# Fitting a minibinder to the FKBP-type domain of trigger factor

The surface this binder covers is a patch of aromatic side chains and surrounding loops on the FKBP-type PPIase domain of trigger factor from Mesoplasma florum. The binder, a 77-residue helical minibinder, lays helix 2 across the patch and touches a neighbouring loop with helix 3.

Target sequence: GDIVTFDFKGFMNGEAFKGGEAKGHKLVIGSNQFIPGFEDSMIGLGLGEAKIDVTFPEGYTPELANKPATFELNIIEVKARELP

Starting binder: SSPVERFEALMNRMFAAAEKSDDELIAFFITNHREFVRYFRGYAKAEGLGIEDLSDDAVFAKAMKFFRRELKKYLNQ

A model of the two together, with the target as the first chain:
């Protein structure tokens, strides 16, 4: 899978929530690390700004569990994992 | 490393995040949620806990219950 470097910032009911942001995060698409639905929503995105919607599953704090959030992304770099 | 060792290493990273702040712990779970499920499944198999047939959501809930119990012990030391 591609290696994506990106920023993200999460919003719930239009307000940024603490713990919902990161800058320069590297992720191998298909590695299945993030909360469910996050990586699937990134499929097909190109460089630059994007928004994705993710619903937090059970097990998180009551303020987050089972609630939808919007993450604003900035895709900085996409590297294909290919051999010559 | 063994499944138990991998899960224990992940738990130590989560304890470190929790010591910094609740924000750091939340950020850790957002970015490592499915890894935590996978590592807990490996730990559970090694320990014979019998959770192979549970959905990932059910496993995450069990793993979080386990983590919260362990975090309480860690913080009370």

All structures and binding outcomes here are computational estimates, and none has been measured. Each variant is built from and compared with the current lead, the best design so far. Changes always refer to the binder, and they carry forward only when a variant takes the lead.

## Helix 2 and the loops around it

Q: Binder I26 rests against target G19 and L64. Would the I26Y variant be predicted to bind better or worse than the starting design?

A: Worse. The tyrosine lies against target K18 instead, and binder F29 stops packing against target Y60. The larger ring probably fits poorly where isoleucine sits.

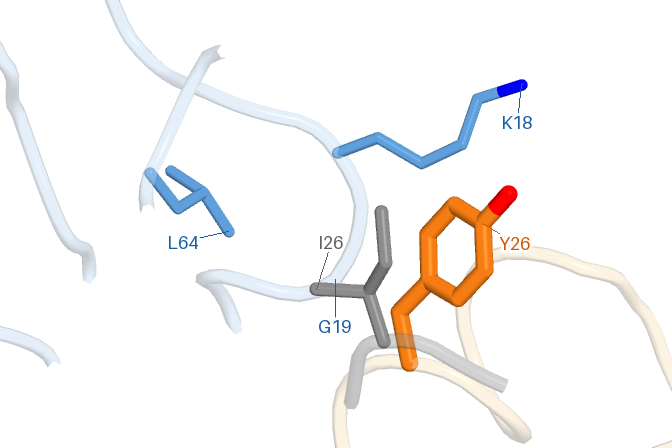
I26Y, with the old side chain in gray, the new one in orange, and target K18, G19 and L64 in blue. Throughout, dashed lines are the polar contacts of just the one model drawn; the text goes by what most predictions agree on, which may be fewer bonds.

Q: Binder A27 touches target G19, and their backbones share a hydrogen bond. Compare the A27T variant with the current lead: which is expected to bind more tightly?

A: The variant, by a wide margin, so it becomes the lead. Threonine keeps the backbone bond and adds a side-chain hydrogen bond to the backbone of target G19. A short, hydroxyl-bearing side chain seems well suited to this exposed stretch of main chain.

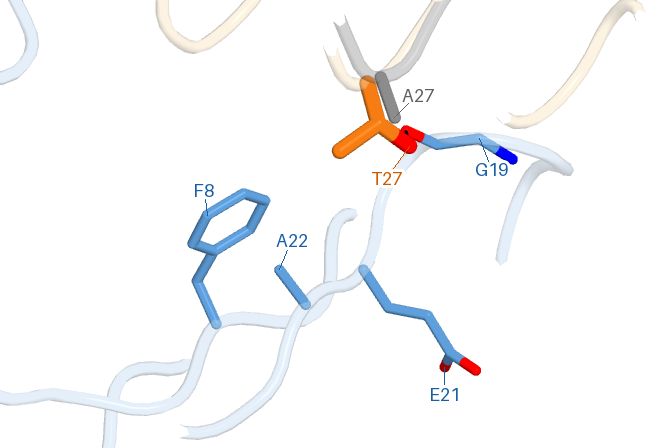
A27T beside target F8, G19, E21 and A22.

Q: Binder I30 sits among target F8, F56 and F71. Binder H33 contacts target Q33, I35, P36, P57 and Y60, while binder R38 hydrogen-bonds to the backbone of target N32. Is predicted binding better after I30L, H33L and R38N together, or not?

A: It is far worse. The binder can no longer be placed reliably, so its new contacts are unknown. Altered packing and lost hydrogen bonds are plausible causes, but no single change can be blamed.

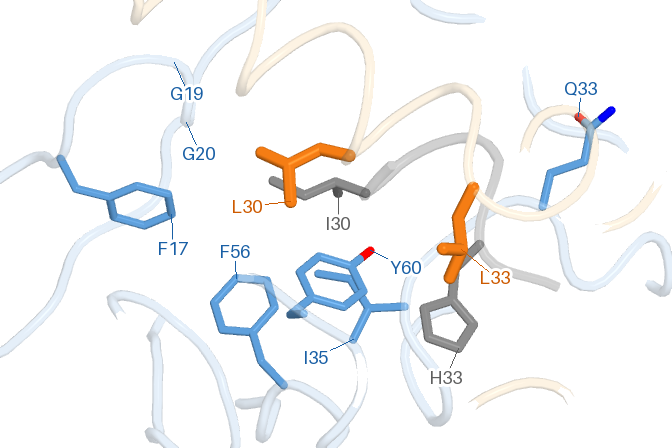
I30L and H33L, with target residues including Q33, I35, F56 and Y60.

Q: Binder D23 lies against target K18 and G19. Does D23E weaken the modelled interaction?

A: No, it is essentially unaffected. Glutamate touches only target K18, and binder I30 loses contact with target F8. This edge of the site appears to have room for a longer acid.

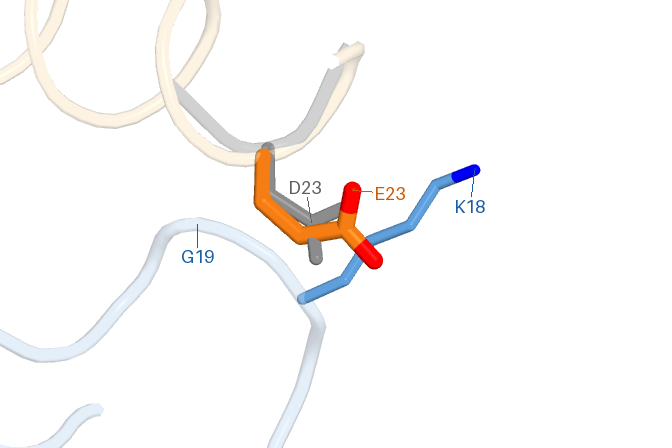
D23E next to target K18 and G19.

Q: Binder R34 runs along target N32, Q33, F34 and P36, hydrogen-bonding to N32 and, backbone to backbone, to Q33. Is the design a worse predicted binder after R34L?

A: No, about the same. Leucine keeps the backbone bond and still touches target N32 and Q33, which suggests that arginine's charge and side-chain hydrogen bond are dispensable.

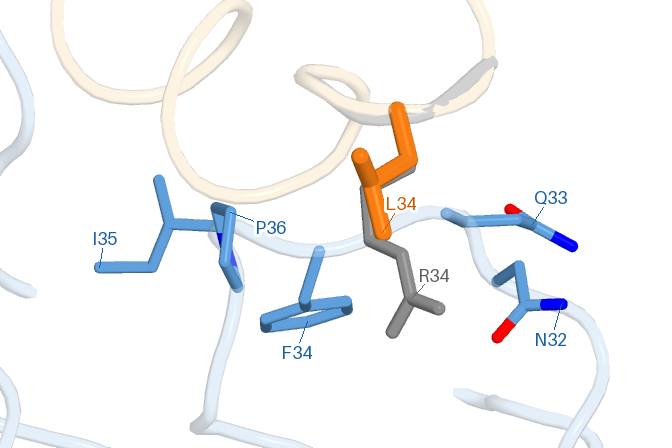
R34L along the target loop from N32 to P36.

Q: Return to binder D23, in contact with target K18 and G19. Would the D23Q variant be expected to bind better or worse than the current lead?

A: Neither; about the same. Like glutamate, glutamine retains only target K18, and binder I30 parts from target F8. A negative charge apparently adds little here, despite the nearby lysine.

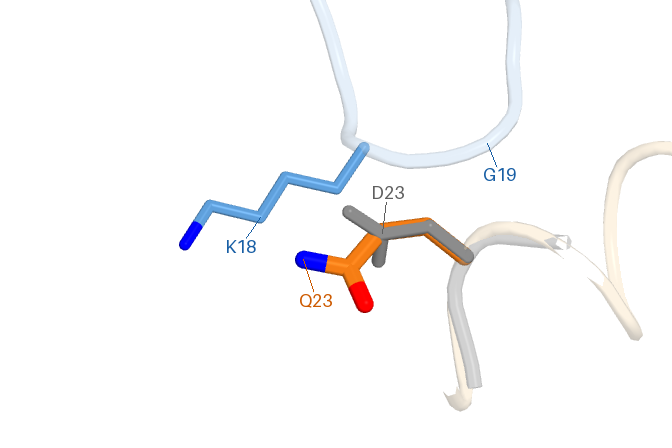
D23Q next to target K18 and G19.

Q: Binder I30 meets target F8, F56 and F71, binder T31 meets target F8, H25 and F34, and binder H33 nestles among target I35, P36, P57 and Y60. Which is predicted to bind more tightly, the current lead or a variant with I30Y, T31N and H33Y?

A: The lead, by far. The variant has no trustworthy bound position. The tyrosines may overcrowd a closely fitted surface, though their effects cannot be separated from that of T31N.

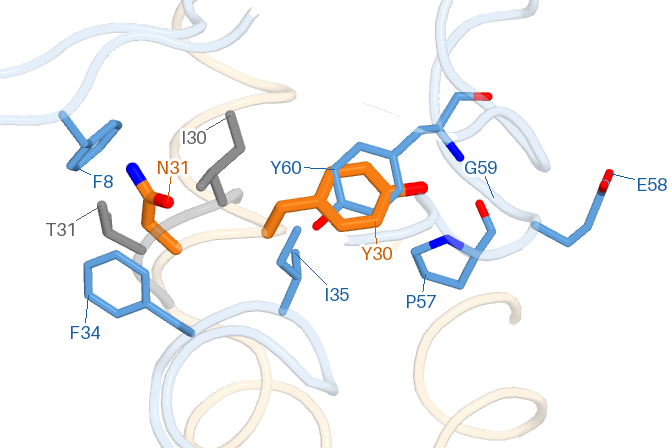
I30Y and T31N laid onto the earlier design's pose, near target F8, F34, I35 and Y60.

## Around the target's Y60 loop

Q: Binder F29 leans on target Y60 and hydrogen-bonds to it through its own backbone. Is computed binding better after F29Y, or not?

A: No, it is worse. Tyrosine keeps those contacts, but binder T27 loses its backbone bond with target G19, binder I30 leaves target F8, and binder R34 loses its bond to target N32. Making room for the hydroxyl may nudge the whole helix.

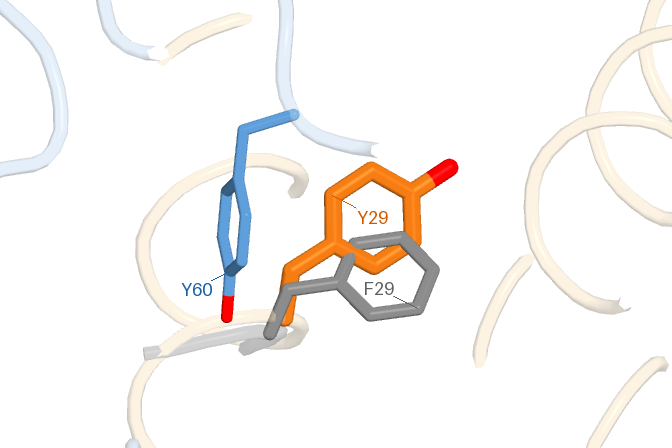
F29Y against target Y60.

Q: On helix 3, binder F60 covers target E58, G59 and Y60. Does F60W weaken the predicted interaction?

A: No, it hardly moves. Tryptophan hydrogen-bonds to the backbone of target E58 but packs only against Y60, and binder I30 slips off target F8. The gain and the losses may cancel.

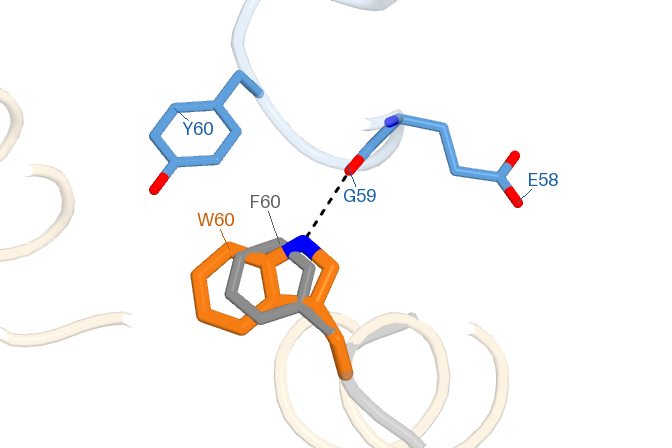
F60W beside target E58, G59 and Y60.

Q: Binder M64 only grazes target G59. Is the design expected to be a worse binder after M64G?

A: No, about the same. Glycine makes no lasting contact. Binder T27 loses its backbone bond with target G19, binder I30 its contact with target F8, and binder R68 its bond to target G59. The contacts do not explain why this costs so little.

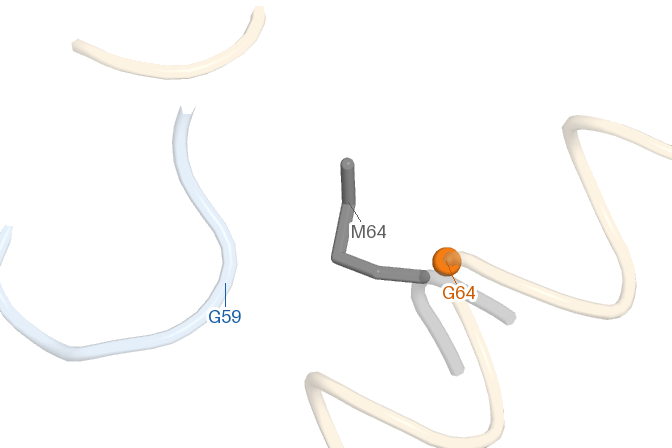
M64G near target G59.

Q: Binder F29 engages target Y60 through packing and a backbone hydrogen bond. Would the F29L variant be predicted to bind better or worse than the current lead?

A: Better, and F29L joins A27T in the lead. Leucine makes the same contacts, while binder I30 loses touch with target F8, so no new contact accounts for the gain. Since tyrosine fares worse than phenylalanine, a smaller hydrophobic side chain may seat the helix more comfortably.

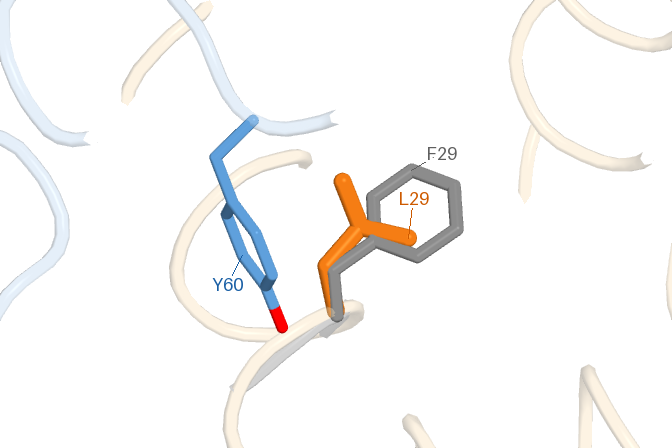
F29L against target Y60.

## The middle of helix 2 and the binder's periphery

Q: Binder I30 packs against target F56 and F71, binder R34 follows the target loop from N32 to P36, and binder R68 bonds to the backbone of target G59. Compare a variant carrying I30N, R34E and R68K with the current lead: which binds more tightly in the prediction?

A: The lead does, by a long way. No dependable bound arrangement emerges for the variant. Burying polar asparagine among aromatic rings is a likely cost, but the other changes may contribute.

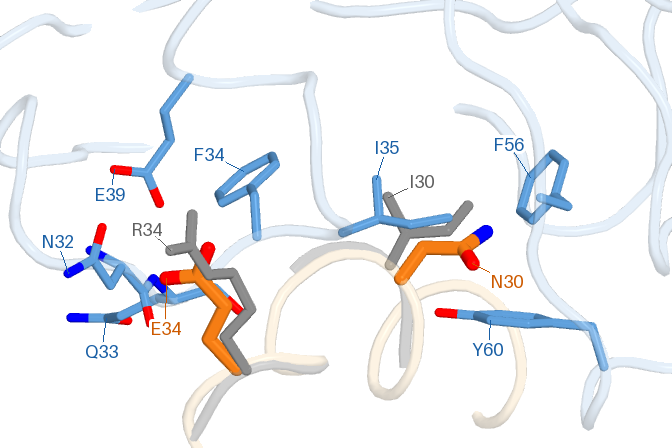
I30N and R34E laid onto the earlier design's pose, near target N32, Q33, F34, I35 and F56.

Q: Binder D53 sits in a loop and makes no consistent contact with the target. Is predicted binding better after D53K, or not?

A: Not better; unchanged. Lysine finds no partner on the target either, so the reversed charge is probably too remote to matter.

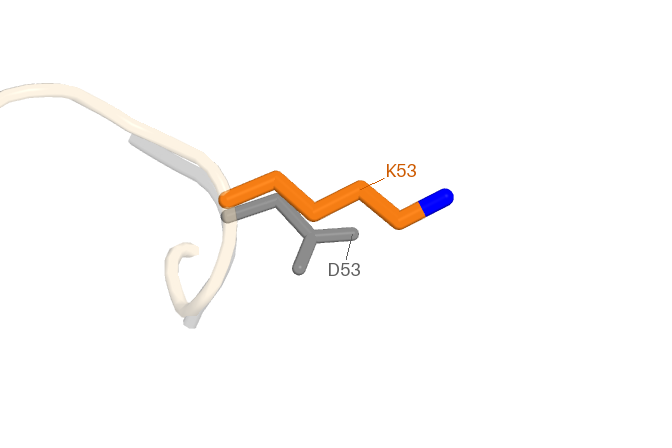
D53K, with no target residue close enough to be drawn.

Q: Binder L10, in helix 1, has no regular target contact. Binder R34 touches target N32, Q33, F34 and P36, and binder E35 just brushes target N32 and Q33. Do L10M, R34Q and E35L together weaken the modelled interaction?

A: No, it tightens, and all three enter the lead. Binder Q34 hydrogen-bonds to the backbone of target F34 while still touching N32, Q33 and P36, and binder R38 gains a bond to the backbone of target S31. Binder M10 stays off the interface and L35 remains marginal. The glutamine's new bond could help, but this variant does not isolate it.

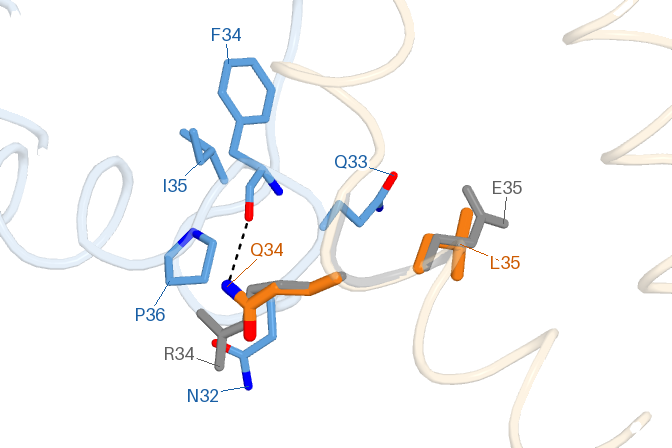
R34Q and E35L along the target loop from N32 to P36.

Q: Binder Q34 now lies against target N32, Q33 and P36 and bonds to the backbone of target F34. Is the design a worse predicted binder after Q34D?

A: Yes. Aspartate keeps target Q33 and P36 but loses N32 and the bond to F34. New packing of binder L35 against target Q33, and of binder F60 against target P57, does not compensate. Since leucine and arginine perform alike here, aspartate's short reach or negative charge may matter alongside the missing bond.

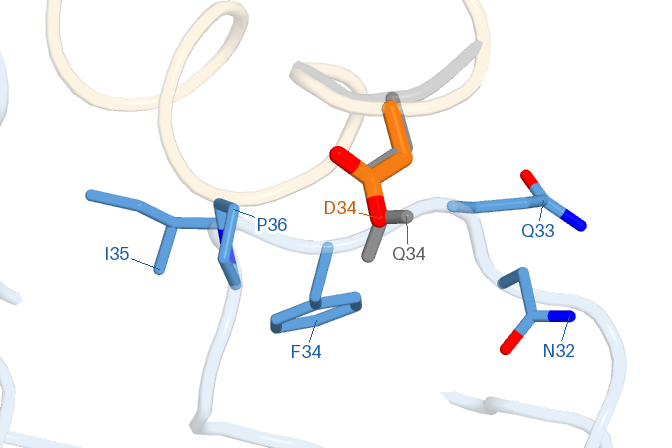
Q34D along the target loop from N32 to P36.

Q: Binder L35 skims target N32 and Q33. Would the L35A variant be expected to bind better or worse than the current lead?

A: Neither; about the same. Alanine makes similarly faint contact, although binder R38 loses its bond to target S31. Leucine's bulk seems unnecessary here.

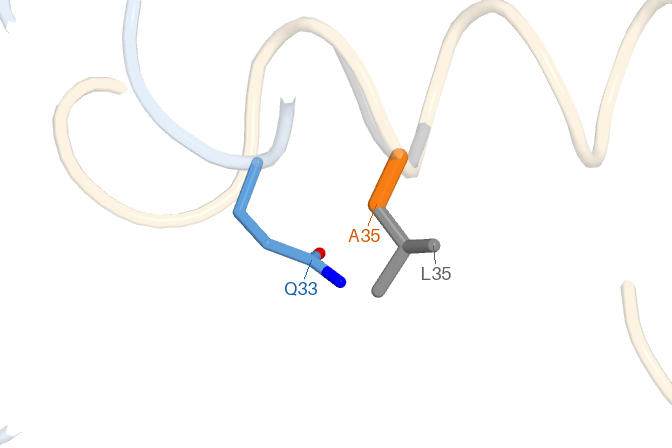
L35A near target Q33.

Q: Binder D22, early in helix 2, has no persistent partner on the target. Which is predicted to bind more tightly, the D22S variant or the current lead?

A: Neither; they look equivalent. Serine also stays clear of the target, as fits a position outside the interface.

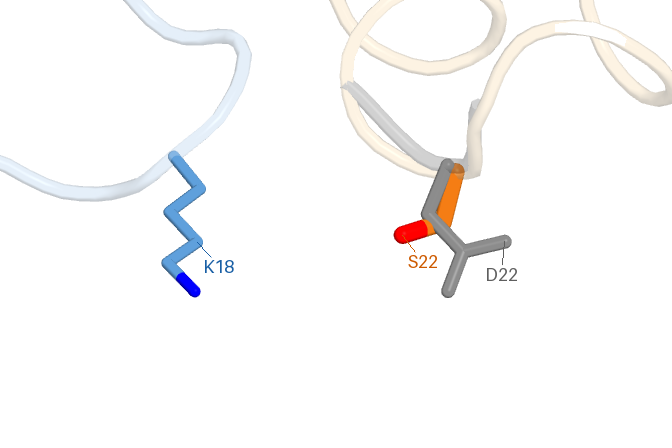
D22S with target K18.

Q: Binder H33 fits among target I35, P36, P57 and Y60, hydrogen-bonds to Y60, and shares a backbone bond with target Q33. Is computed binding better after H33F, or not?

A: No, it is far worse. Phenylalanine keeps the packing partners and the backbone bond but cannot hydrogen-bond to target Y60. The site probably needs histidine's polar nitrogen, its smaller ring, or both.

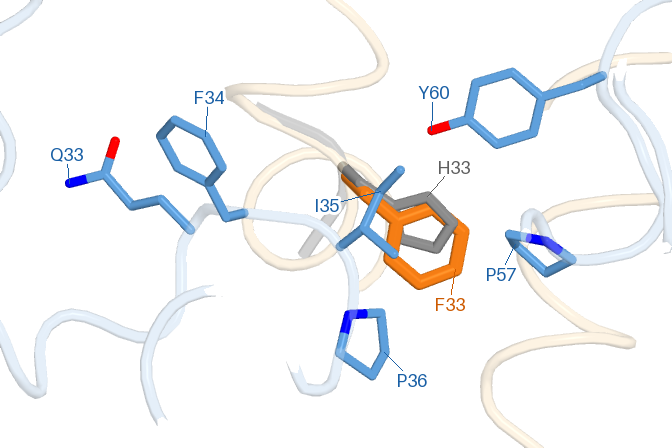
H33F among target Q33, I35, P36, P57 and Y60.

## The whole interface

The best design overall carries L10M, A27T, F29L, R34Q and E35L. It is predicted to bind far better than the start, and its interface is modelled with confidence.

Final binder: SSPVERFEAMMNRMFAAAEKSDDELITFLITNHQLFVRYFRGYAKAEGLGIEDLSDDAVFAKAMKFFRRELKKYLNQ

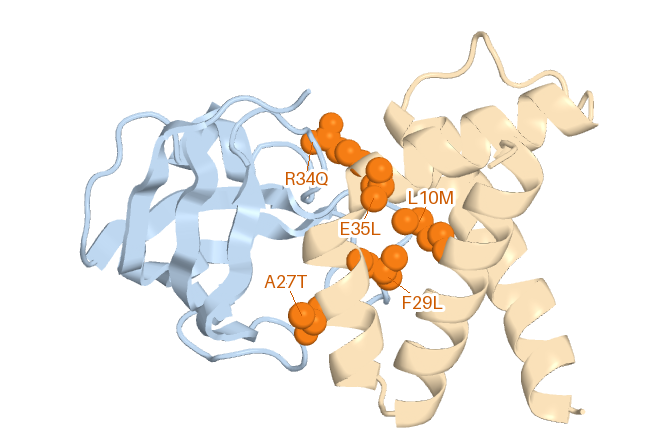
The final complex, with the target in pale blue, the binder in pale orange and the side chains that differ from the start as orange spheres.

The predictions favor a binder whose helix 2 combines compact hydrophobic packing with hydrogen bonds to the target's loops. The clearest preferences are threonine at binder position 27, bonding to the backbone of target G19, and histidine at 33, bonding to target Y60. Between them, binder I30 and T31 cover the aromatic patch of target F8, F34, F56 and F71. Both are sensible to keep, although they are only ever changed in combinations.

On the flanks, the predictions prefer aliphatic side chains to the aromatic ones tried: isoleucine at binder position 26, against target G19 and L64, and leucine at 29, against target Y60. Glutamine at binder position 34 reaches the backbone of target F34 and is favored over aspartate. Binder positions 22, 23, 35, 53, 60 and 64 tolerate the single changes tried.

The choices to avoid, by these predictions, are tyrosine at binder position 26 or 29, phenylalanine at 33, aspartate at 34, and replacing I30 together with other interface residues.